The target is zinc finger SWIM-type containing 7, from Euteleostomi; the sequence used here may represent a single domain.

Target sequence: MAVALPGVVEELLSEMAAAVRESARIPDEHLLSLKFIFGASAVQALDLVDRHSVTLISSPSGRRAYQVLGSSGKTYTCLASCHYCSCPAFAFSVLRKSDSLLCKHLLAIYLSQVMGTCQELSVSDKQLTDILLMEKKQEAS

The binder is a nanobody (VHH) with this starting sequence: QLQLVESGGGLVQAGGSMRLSCAASRNLGNAPIGWHRQAPGKQRELVAKIGRGDTYYADSVKGRFTISRDNTKNTVYLQMNSLKVEDTAVYYCAAYGYRRSEDYWGQGTQVTVSS

Structure prediction before any mutation:
């Protein structure tokens, strides 16, 4: 991971991953902690995870991007390595107002790794570049 | 929505072998997938589970059953060897959500082991 989360969040995610490996579920105490830290975004992110909405896109160069299928059918591109998401909530609540650590899409990426539900898609270096360039165009809107 | 369909059940003699398949409508990735079974008049019990690089087996089937995953076919298998009459049950595959109410279950496939 190129960009660090706060230590308490990393510890919580690690504890949840260990519990999921053993029981396939996140214990209630960890769900409570997640809700205290992230509010309503925690439940929304867990719903995205349960729907298998998160895809890791990788290429031979080692570059990686995530795509998250939102409930509206829109697809958001996220760069977890630099804490970026193309959604309006990231631009407003995370960057501008600084009142959230993560948008629900970035949180869903971390939680999909915890639950093991992250789909994987290998593409060419050119295909990944095209995906990222299209996101820059959409970002300007 | 994720859908799961079991197949491969049927009638088999004690000591025989059978392979069950759980076909998913989407790529399962490394998601925990479990095989459960329910014998008549009994509660559904976890038999085997496959996750990211690890497996679990109930003591009653350890050494006889093998769970495996083929993501190119979106399918999880349960290979059942040395079958016993007490293995008779409806076998279900499951994908687990963060809460029990969010689990996905197949319709089940009947396995009958005759003596």
């Amino acid at each position: 991971m190129a960009v660090a989360l706060p230590g308490v969040v990393e510890e919580l995610l690690s504890e949840m991953a260990a519990a999921v490996r053993e029981s396939a579920r996140i214990p209630d105490e960890h769900l409570l902690s997640l809700k205290f830290i992230f509010g309503a975004s925690a439940v929304q992110a867990l719903d995205l995870v349960d729907r298998h909405s998160v895809t890791l896109i990788s290429s031979p160069s080692g570059r990686r991007a995530y795509q998250v299928l939102g409930s509206s059918g829109k697809t958001y591109t996220c760069l977890a390595s630099c804490h970026y998401c193309s959604c309006p909530a990231f631009a407003f609540s995370v960057l501008r107002k600084s009142d959230s650590l993560l948008c629900k899409h970035l949180l869903a990426i971390y939680l999909s790794q915890v639950m093991g539900t992250c789909q994987e898609l290998s593409v060419s270096d050119k295909q990944l570049t095209d995906i990222l360039l299209m996101e820059k165009k959409q970002e300007a809107s | 929505q994720l859908q799961l369909v079991e197949s491969g059940g049927g009638l088999v003699q004690a000591g025989g072998s059978m392979r069950l398949s759980c076909a998913a409508s989407r790529n399962l990735g490394n998601a925990p997938i479990g095989w459960h079974r329910q014998a008549p008049g009994k509660q559904r019990e976890l038999v085997a589970k496959i996750g990211r690089g690890d497996t679990y087996y109930a003591d009653s089937v350890k050494g006889r059953f093998t769970i495996s995953r083929d993501n190119t076919k979106n399918t999880v298998y349960l290979q059942m060897n040395s079958l016993k009459v007490e293995d008779t049950a409806v076998y279900y595959c499951a994908a687990y959500g963060y809460r029990r109410s969010e689990d996905y279950w197949g319709q089940g496939t009947q396995v009958t082991v005759s003596s």

Residues are numbered sequentially along each chain, not by an antibody scheme. The site on the target combines helices, loops and a short stretch of strand. It includes the region from Val20 to Ile26, the hydrophobic Leu31 and Leu46, the polar run of Asp50, Arg51 and His52, and the segment from Gln113 to Glu120. All structures and outcomes below are predictions from a structural model, plausible but untested by experiment.

Each candidate makes one or more substitutions in the running best, which is initially the starting nanobody. CDR1, CDR2 and CDR3 are its recognition loops.

## Candidate 1

Problem: How does p.Tyr96Met in CDR3 affect the design?

Solution: The candidate is predicted to bind worse. Binder Tyr96 rests against target Ala24, whereas the methionine variant cannot be placed reliably on the target. A rigid aromatic ring may support this loop better than a flexible chain.

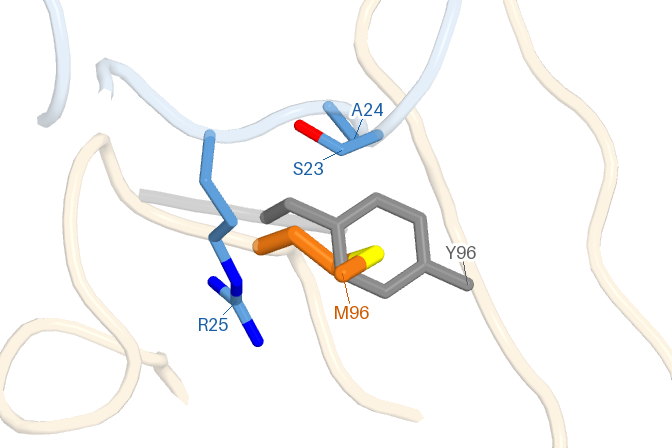
Close-up of p.Tyr96Met, with the old side chain gray, the new one orange, and target Ser23, Ala24 and Arg25 blue. Throughout, dashed lines are the polar contacts of just the one model drawn; only those that persist from model to model count as bonds in the text.

## Candidate 2

Problem: What follows from enlarging a CDR3 ring with p.Tyr98Trp?

Solution: The substitution is predicted to be tolerated, with no clear gain. Like tyrosine, tryptophan contacts target Leu31, Leu46 and Asp50. It also reaches target Val43 and adds hydrogen bonds to Asp47 and Asp50, while binder Pro32 meets target Val20. These extra contacts bring no evident benefit, and Tyr98 stays.

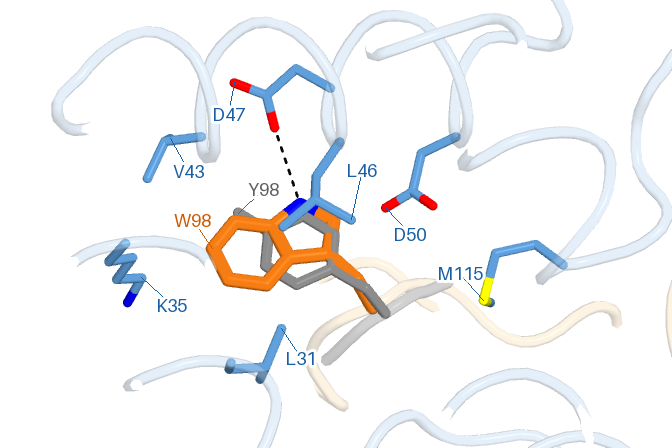
Binder p.Tyr98Trp with target Leu31, Val43, Leu46, Asp47 and Asp50.

## Candidate 3

Problem: What happens when CDR3 takes both p.Tyr96Arg and p.Tyr98Arg?

Solution: The pair is predicted to be damaging. The tyrosines lie against target Ala24, Leu31, Leu46 and Asp50, and with arginines the model finds no dependable arrangement. Charged side chains probably suit this largely nonpolar surface poorly, although neither substitution is tested alone.

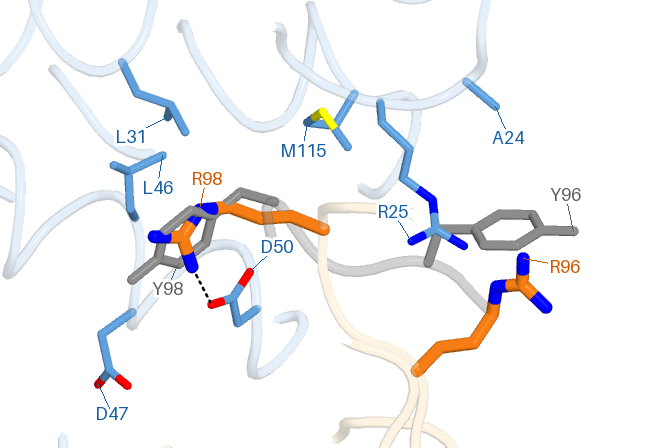
Binder p.Tyr96Arg and p.Tyr98Arg with target Ala24, Leu31, Leu46 and Asp50.

## Candidate 4

Problem: What is the effect of adding a side chain in CDR2 through p.Gly51Tyr?

Solution: This variant is predicted to bind better and becomes the running best. Glycine makes no lasting contact, but tyrosine lies against target Val20 and Arg21 and hydrogen-bonds to the backbone of target Val114. Binder Pro32 also gains packing with target Met115, and binder Arg52 bonds to the backbone of target Gln113, though it nears the like-charged target Arg21. The ring appears to fill unused space between helices.

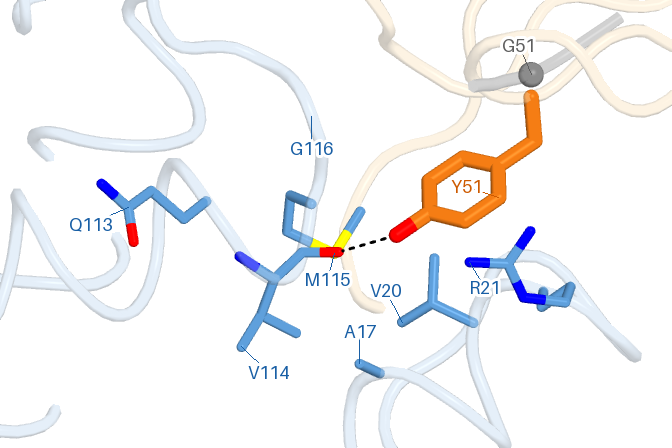
Binder p.Gly51Tyr with target Val20, Arg21 and Val114.

## Candidate 5

Problem: How does the design respond to p.Glu102Ser in CDR3?

Solution: Serine is predicted to be advantageous and is carried forward. Binder Glu102 holds a negative charge near target Asp50, whereas serine hydrogen-bonds to that residue, probably turning repulsion into attraction. In addition, binder Leu2, in the framework, settles against target His52, and binder Tyr104 bonds to the backbone of target Asp50.

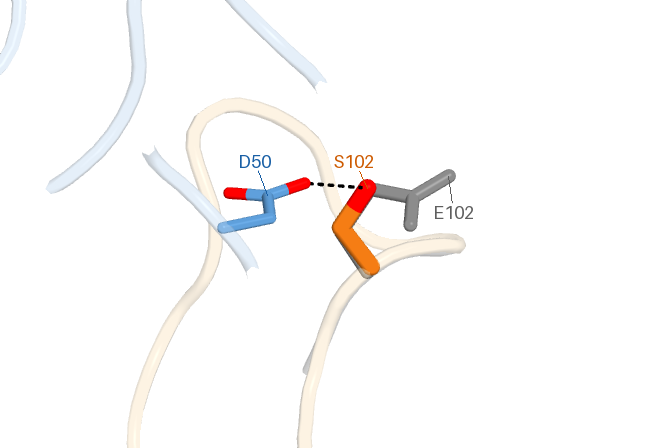
Binder p.Glu102Ser beside target Asp50.

## Candidate 6

Problem: What do p.Ala31Gly in CDR1 and p.Arg100Ser in CDR3 do together?

Solution: The combination is predicted to bind better, so both enter the running best. Binder Arg100 sits near the similarly positive target Arg25, which serine only brushes. Binder Gly31 keeps the backbone hydrogen bond with target Gly116 but gives up alanine's contact with target Thr117, and binder Asn30 loses its packing against Gly116. Relief of repulsion is a plausible explanation, but the two contributions cannot be separated.

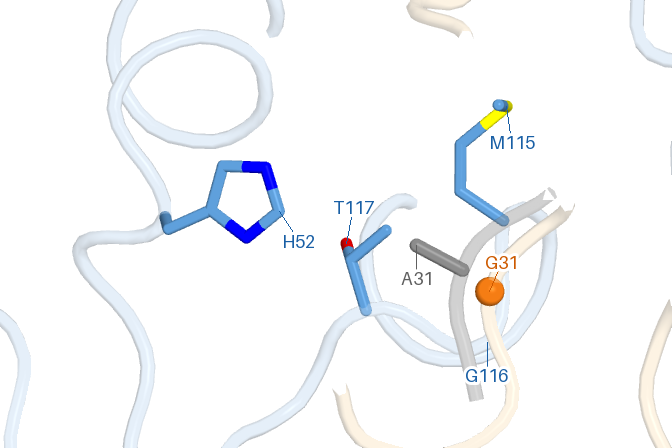
Binder p.Ala31Gly with target Gly116 and Thr117.

## Candidate 7

Problem: How does an acidic side chain fare in CDR2 with p.Tyr51Glu?

Solution: Predicted binding is worse. Glutamate still touches target Val20, but loses tyrosine's packing with target Arg21 and its hydrogen bond to the backbone of Val114. Despite the nearby positive charge, the breadth and reach of tyrosine seem to matter more here.

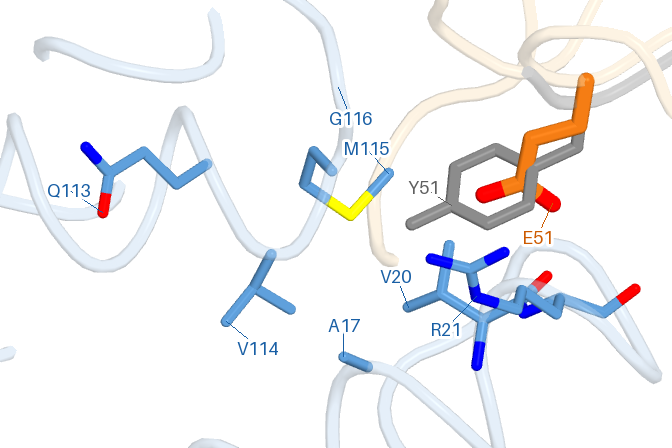
Binder p.Tyr51Glu with target Val20, Arg21 and Val114.

## Candidate 8

Problem: What does p.Lys49Leu in CDR2 change?

Solution: It is predicted to be severely damaging. Binder Lys49 donates a hydrogen bond to the backbone of target Glu22. Leucine's side chain cannot do this and makes no persistent contact, while binder Tyr98 also loses touch with target Met115. The effect may therefore spread beyond the substituted position.

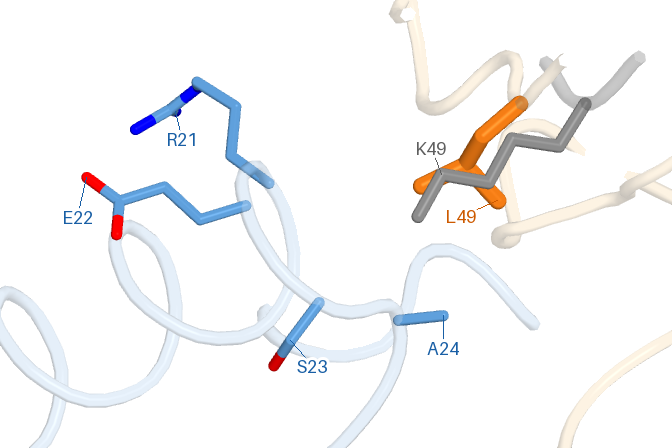
Binder p.Lys49Leu with target Arg21, Glu22, Ser23 and Ala24.

## Candidate 9

Problem: What results from combining p.Tyr96Ile and p.Asp103Glu in CDR3?

Solution: The candidate is predicted to bind far worse. In the running best, Tyr96 lies against target Ala24 and Arg25, and binder Asp103 forms a salt bridge with that arginine. The variant has no trustworthy docked position. Since charge is preserved, altered shape or length is a likely cause, but either substitution could be responsible.

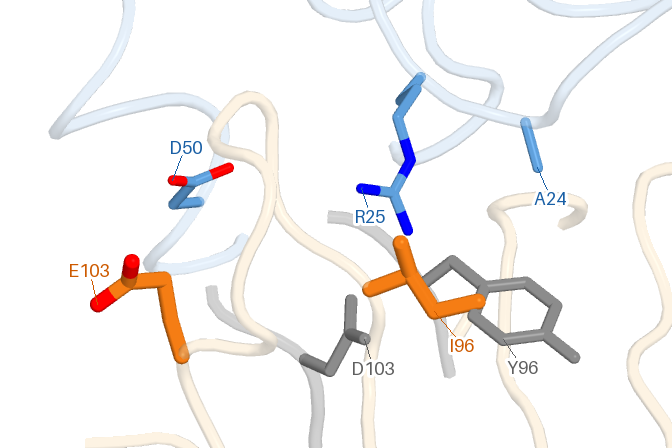
Binder p.Tyr96Ile and p.Asp103Glu with target Ala24, Arg25 and Asp50.

## Candidate 10

Problem: What happens when p.Asp103Thr removes a charge from CDR3?

Solution: The substitution is predicted to be damaging. The salt bridge to target Arg25 becomes a hydrogen bond, and the backbone of binder Gly97 loses its own bond to that arginine. A new bond from the backbone of binder Tyr98 to target Asp50 apparently does not compensate, suggesting that the charge pairing matters.

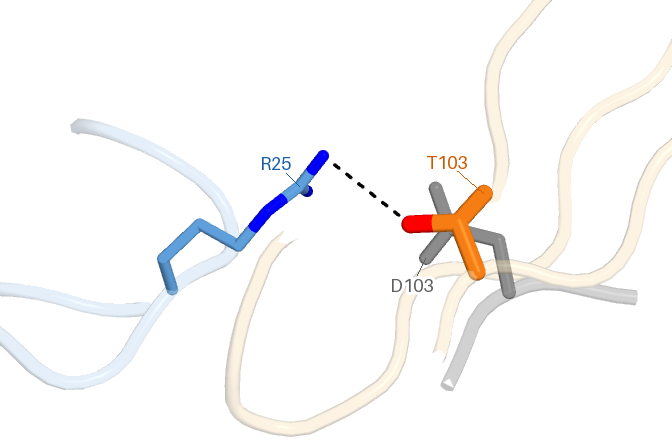
Binder p.Asp103Thr beside target Arg25.

## Candidate 11

Problem: How does p.Tyr104Asn, at the end of CDR3, compare with the running best?

Solution: It is predicted to bind worse. Tyrosine hydrogen-bonds to the backbone of target Asp50, whereas asparagine has no stable partner on the target. Binder Asn30 regains packing with target Gly116. The lost bond may contribute, though these contacts need not be the whole explanation.

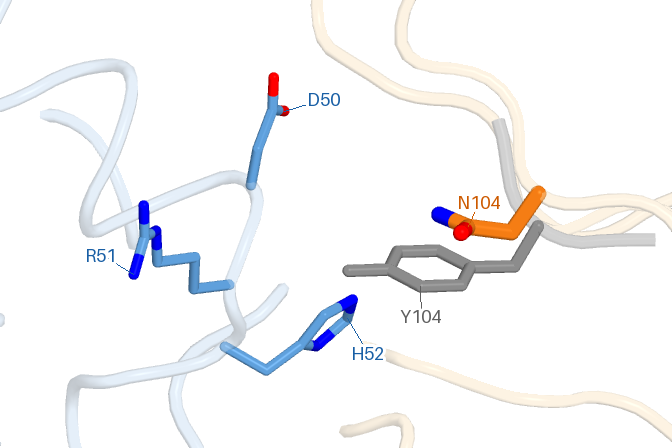
Binder p.Tyr104Asn with target Asp50, Arg51 and His52.

## Candidate 12

Problem: What is the outcome of p.Pro32Trp in CDR1?

Solution: Tryptophan is predicted to be advantageous and joins the running best. Proline contacts target Ala24 and Met115. Tryptophan keeps Ala24, trades Met115 for target Arg21, and hydrogen-bonds to the backbone of target Val20. A broad ring bearing a hydrogen-bond donor seems well suited to this end of the helix.

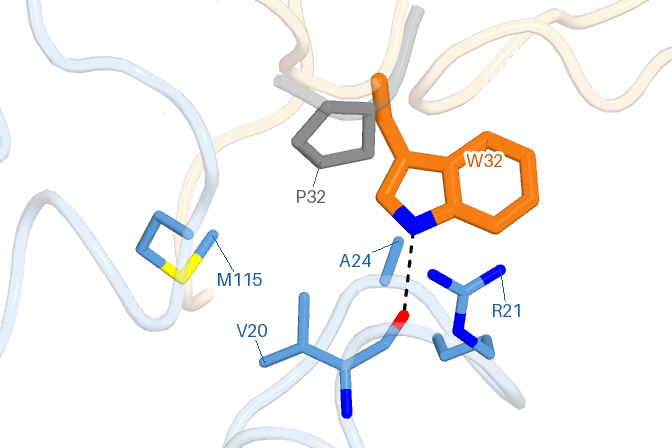
Binder p.Pro32Trp with target Val20, Arg21, Ala24 and Met115.

## Candidate 13

Problem: How do p.Trp32Tyr in CDR1 and p.Arg99Phe in CDR3 fare as a pair?

Solution: Together they are predicted to be highly damaging. Binder Tyr32 lies against target Val20, Arg21 and Ala24, with its hydrogen bond going to the backbone of Arg21 instead of Val20. Binder Arg99 only grazes target Arg25 and Asp50, and phenylalanine grazes just Arg25. These modest differences do not explain so large a decline.

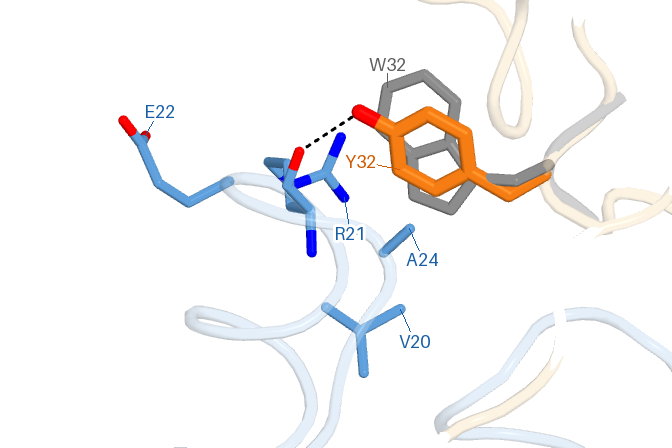
Binder p.Trp32Tyr with target Val20, Arg21 and Ala24.

## Candidate 14

Problem: What does introducing a charge through p.Tyr104Asp do in CDR3?

Solution: Aspartate is predicted to be tolerated, with essentially no change, and the running best keeps Tyr104. The hydrogen bond to the backbone of target Asp50 disappears, leaving a faint contact with target His52. That bond thus seems dispensable, and the contacts do not reveal why asparagine fares worse than aspartate.

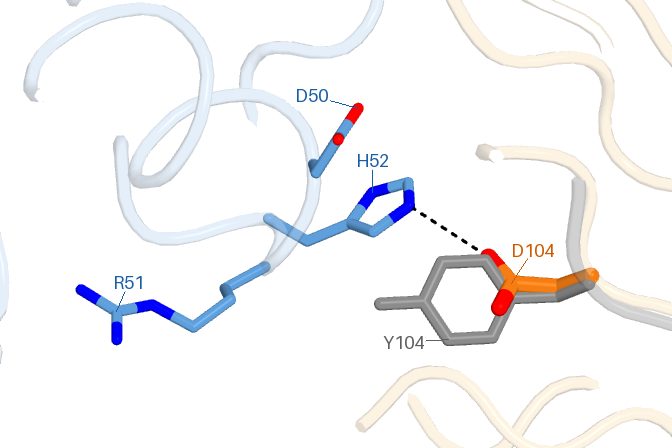
Binder p.Tyr104Asp with target Asp50, Arg51 and His52.

## Candidate 15

Problem: What follows from p.Trp32Leu in CDR1 together with p.Gly97Tyr in CDR3?

Solution: Far worse binding is predicted. Binder Trp32 engages target Val20, Arg21 and Ala24, and the backbone of binder Gly97 bonds to target Arg25. With both replaced, no convincing complex emerges. Leucine lacks the ring and its donor, and tyrosine may crowd the loop, but their separate effects are unknown.

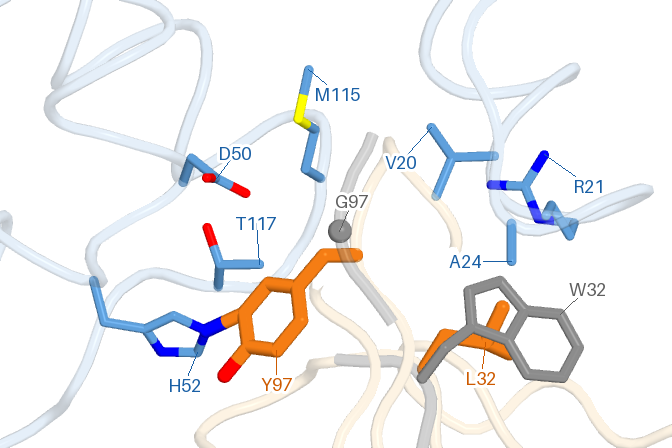
Binder p.Trp32Leu and p.Gly97Tyr with target Val20, Arg21, Ala24, Asp50 and Met115.

## Candidate 16

Problem: How does the design respond to p.Arg26Gly in CDR1 plus p.Asp103Tyr in CDR3?

Solution: This pair is predicted to be strongly damaging. Glycine loses the arginine's hydrogen bonds to target Gln119 and to the backbone of target Arg51 and His52. Binder Tyr103 rests against target Ser23 and Arg25 and bonds to the Ser23 backbone, but forms no salt bridge. The nanobody shifts, and although some new contacts form, binder Gly97 and Tyr98 lose their backbone bonds to target Arg25 and Ile26. Either substitution may drive the decline.

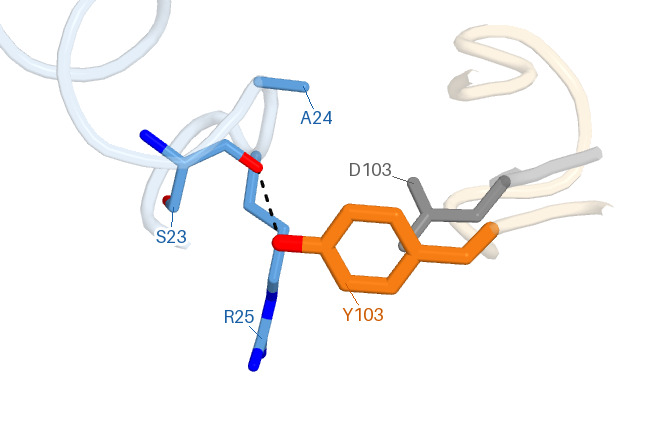
Binder p.Asp103Tyr with target Ser23, Ala24 and Arg25, the earlier binder overlaid on the variant's pose.

## Candidate 17

Problem: What is the joint effect of p.Tyr98Glu and p.Asp103Glu in CDR3?

Solution: The variant is predicted to bind much worse. Binder Tyr98 nestles among target Ile26, Leu31, Leu46, Asp50 and Met115, while binder Asp103 pairs with target Arg25. With the glutamates, the nanobody's placement becomes uncertain. An acid at position 98 would plausibly be unwelcome among hydrophobic and acidic neighbours, though the longer side chain at 103 may also contribute.

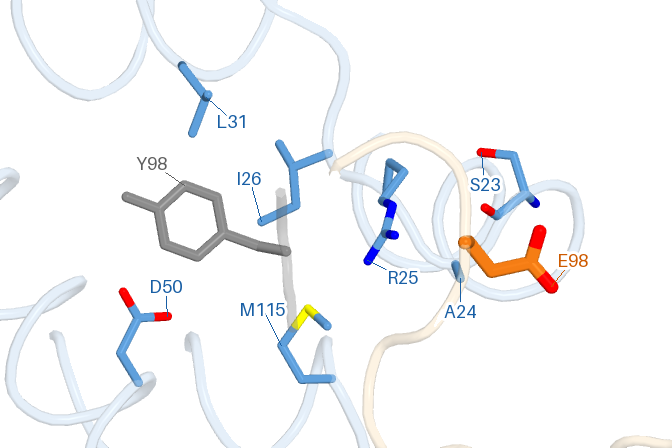
Binder p.Tyr98Glu overlaid on the earlier pose, with target Ile26, Leu31, Asp50 and Met115.

## Candidate 18

Problem: What happens with p.Trp32Pro in CDR1 and p.Tyr98Phe in CDR3?

Solution: The combination is predicted to bind worse. Proline touches target Val20 and Met115 but lacks tryptophan's hydrogen bond and its packing with target Arg21 and Ala24. Phenylalanine keeps tyrosine's neighbours and adds target Val49 and Leu111, while its backbone bonds to target Asp50 instead of Ile26. Candidate 12 suggests that losing tryptophan contributes; the effect of phenylalanine alone remains unknown.

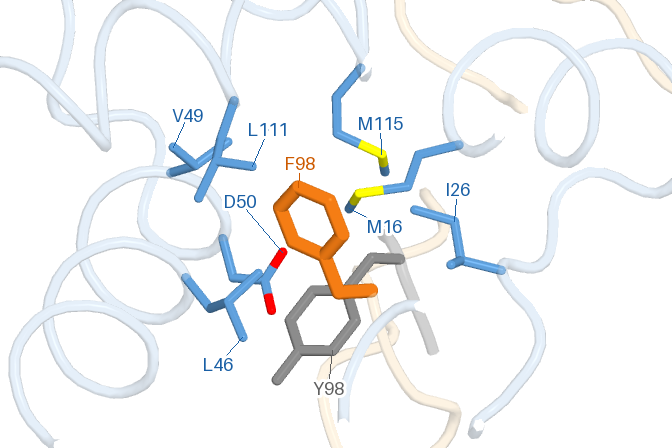
Binder p.Tyr98Phe with target Ile26, Leu46, Val49, Asp50, Leu111 and Met115.

## What the target wants

The best design overall is candidate 12: QLQLVESGGGLVQAGGSMRLSCAASRNLGNGWIGWHRQAPGKQRELVAKIYRGDTYYADSVKGRFTISRDNTKNTVYLQMNSLKVEDTAVYYCAAYGYRSSSDYWGQGTQVTVSS

It carries p.Ala31Gly, p.Pro32Trp, p.Gly51Tyr, p.Arg100Ser and p.Glu102Ser. It is predicted to bind far better than the starting nanobody, and its interface is modelled with confidence.

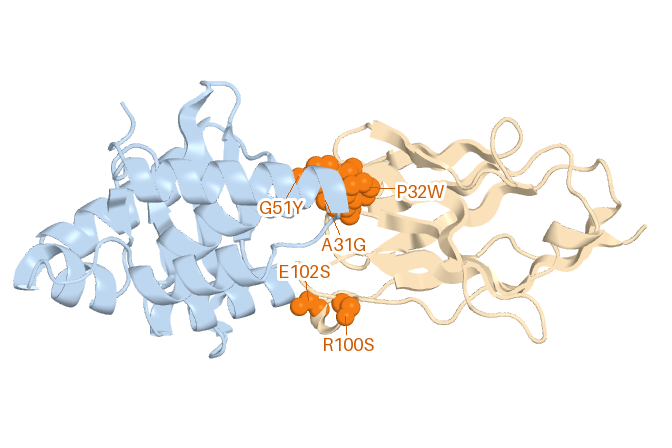
The whole final complex, with the target pale blue, the binder pale orange and side chains that differ from the start as orange spheres.

The predictions favor aromatic side chains that can also hydrogen-bond at binder positions 32 and 51, where tryptophan and tyrosine, respectively, cover the target around Val20 and Arg21. In CDR3 they favor Tyr96 against target Ala24, and tyrosine or tryptophan at 98 against the hydrophobic patch around target Leu31 and Leu46.

Among polar residues, they favor keeping binder Lys49, which can reach the target backbone, and binder Asp103 opposite target Arg25. Small, neutral serine is preferred at 102, beside target Asp50. Binder Arg26, Gly31, Gly97, Arg99 and Ser100 are supported only by paired substitutions, while position 104 accepts tyrosine or aspartate more readily than asparagine.

The predictions argue against placing like charges near target Asp50 and, less certainly, Arg25, against replacing the binder's rings at 51, 96 and 98 with charged or flexible chains, and against giving up the salt bridge to target Arg25.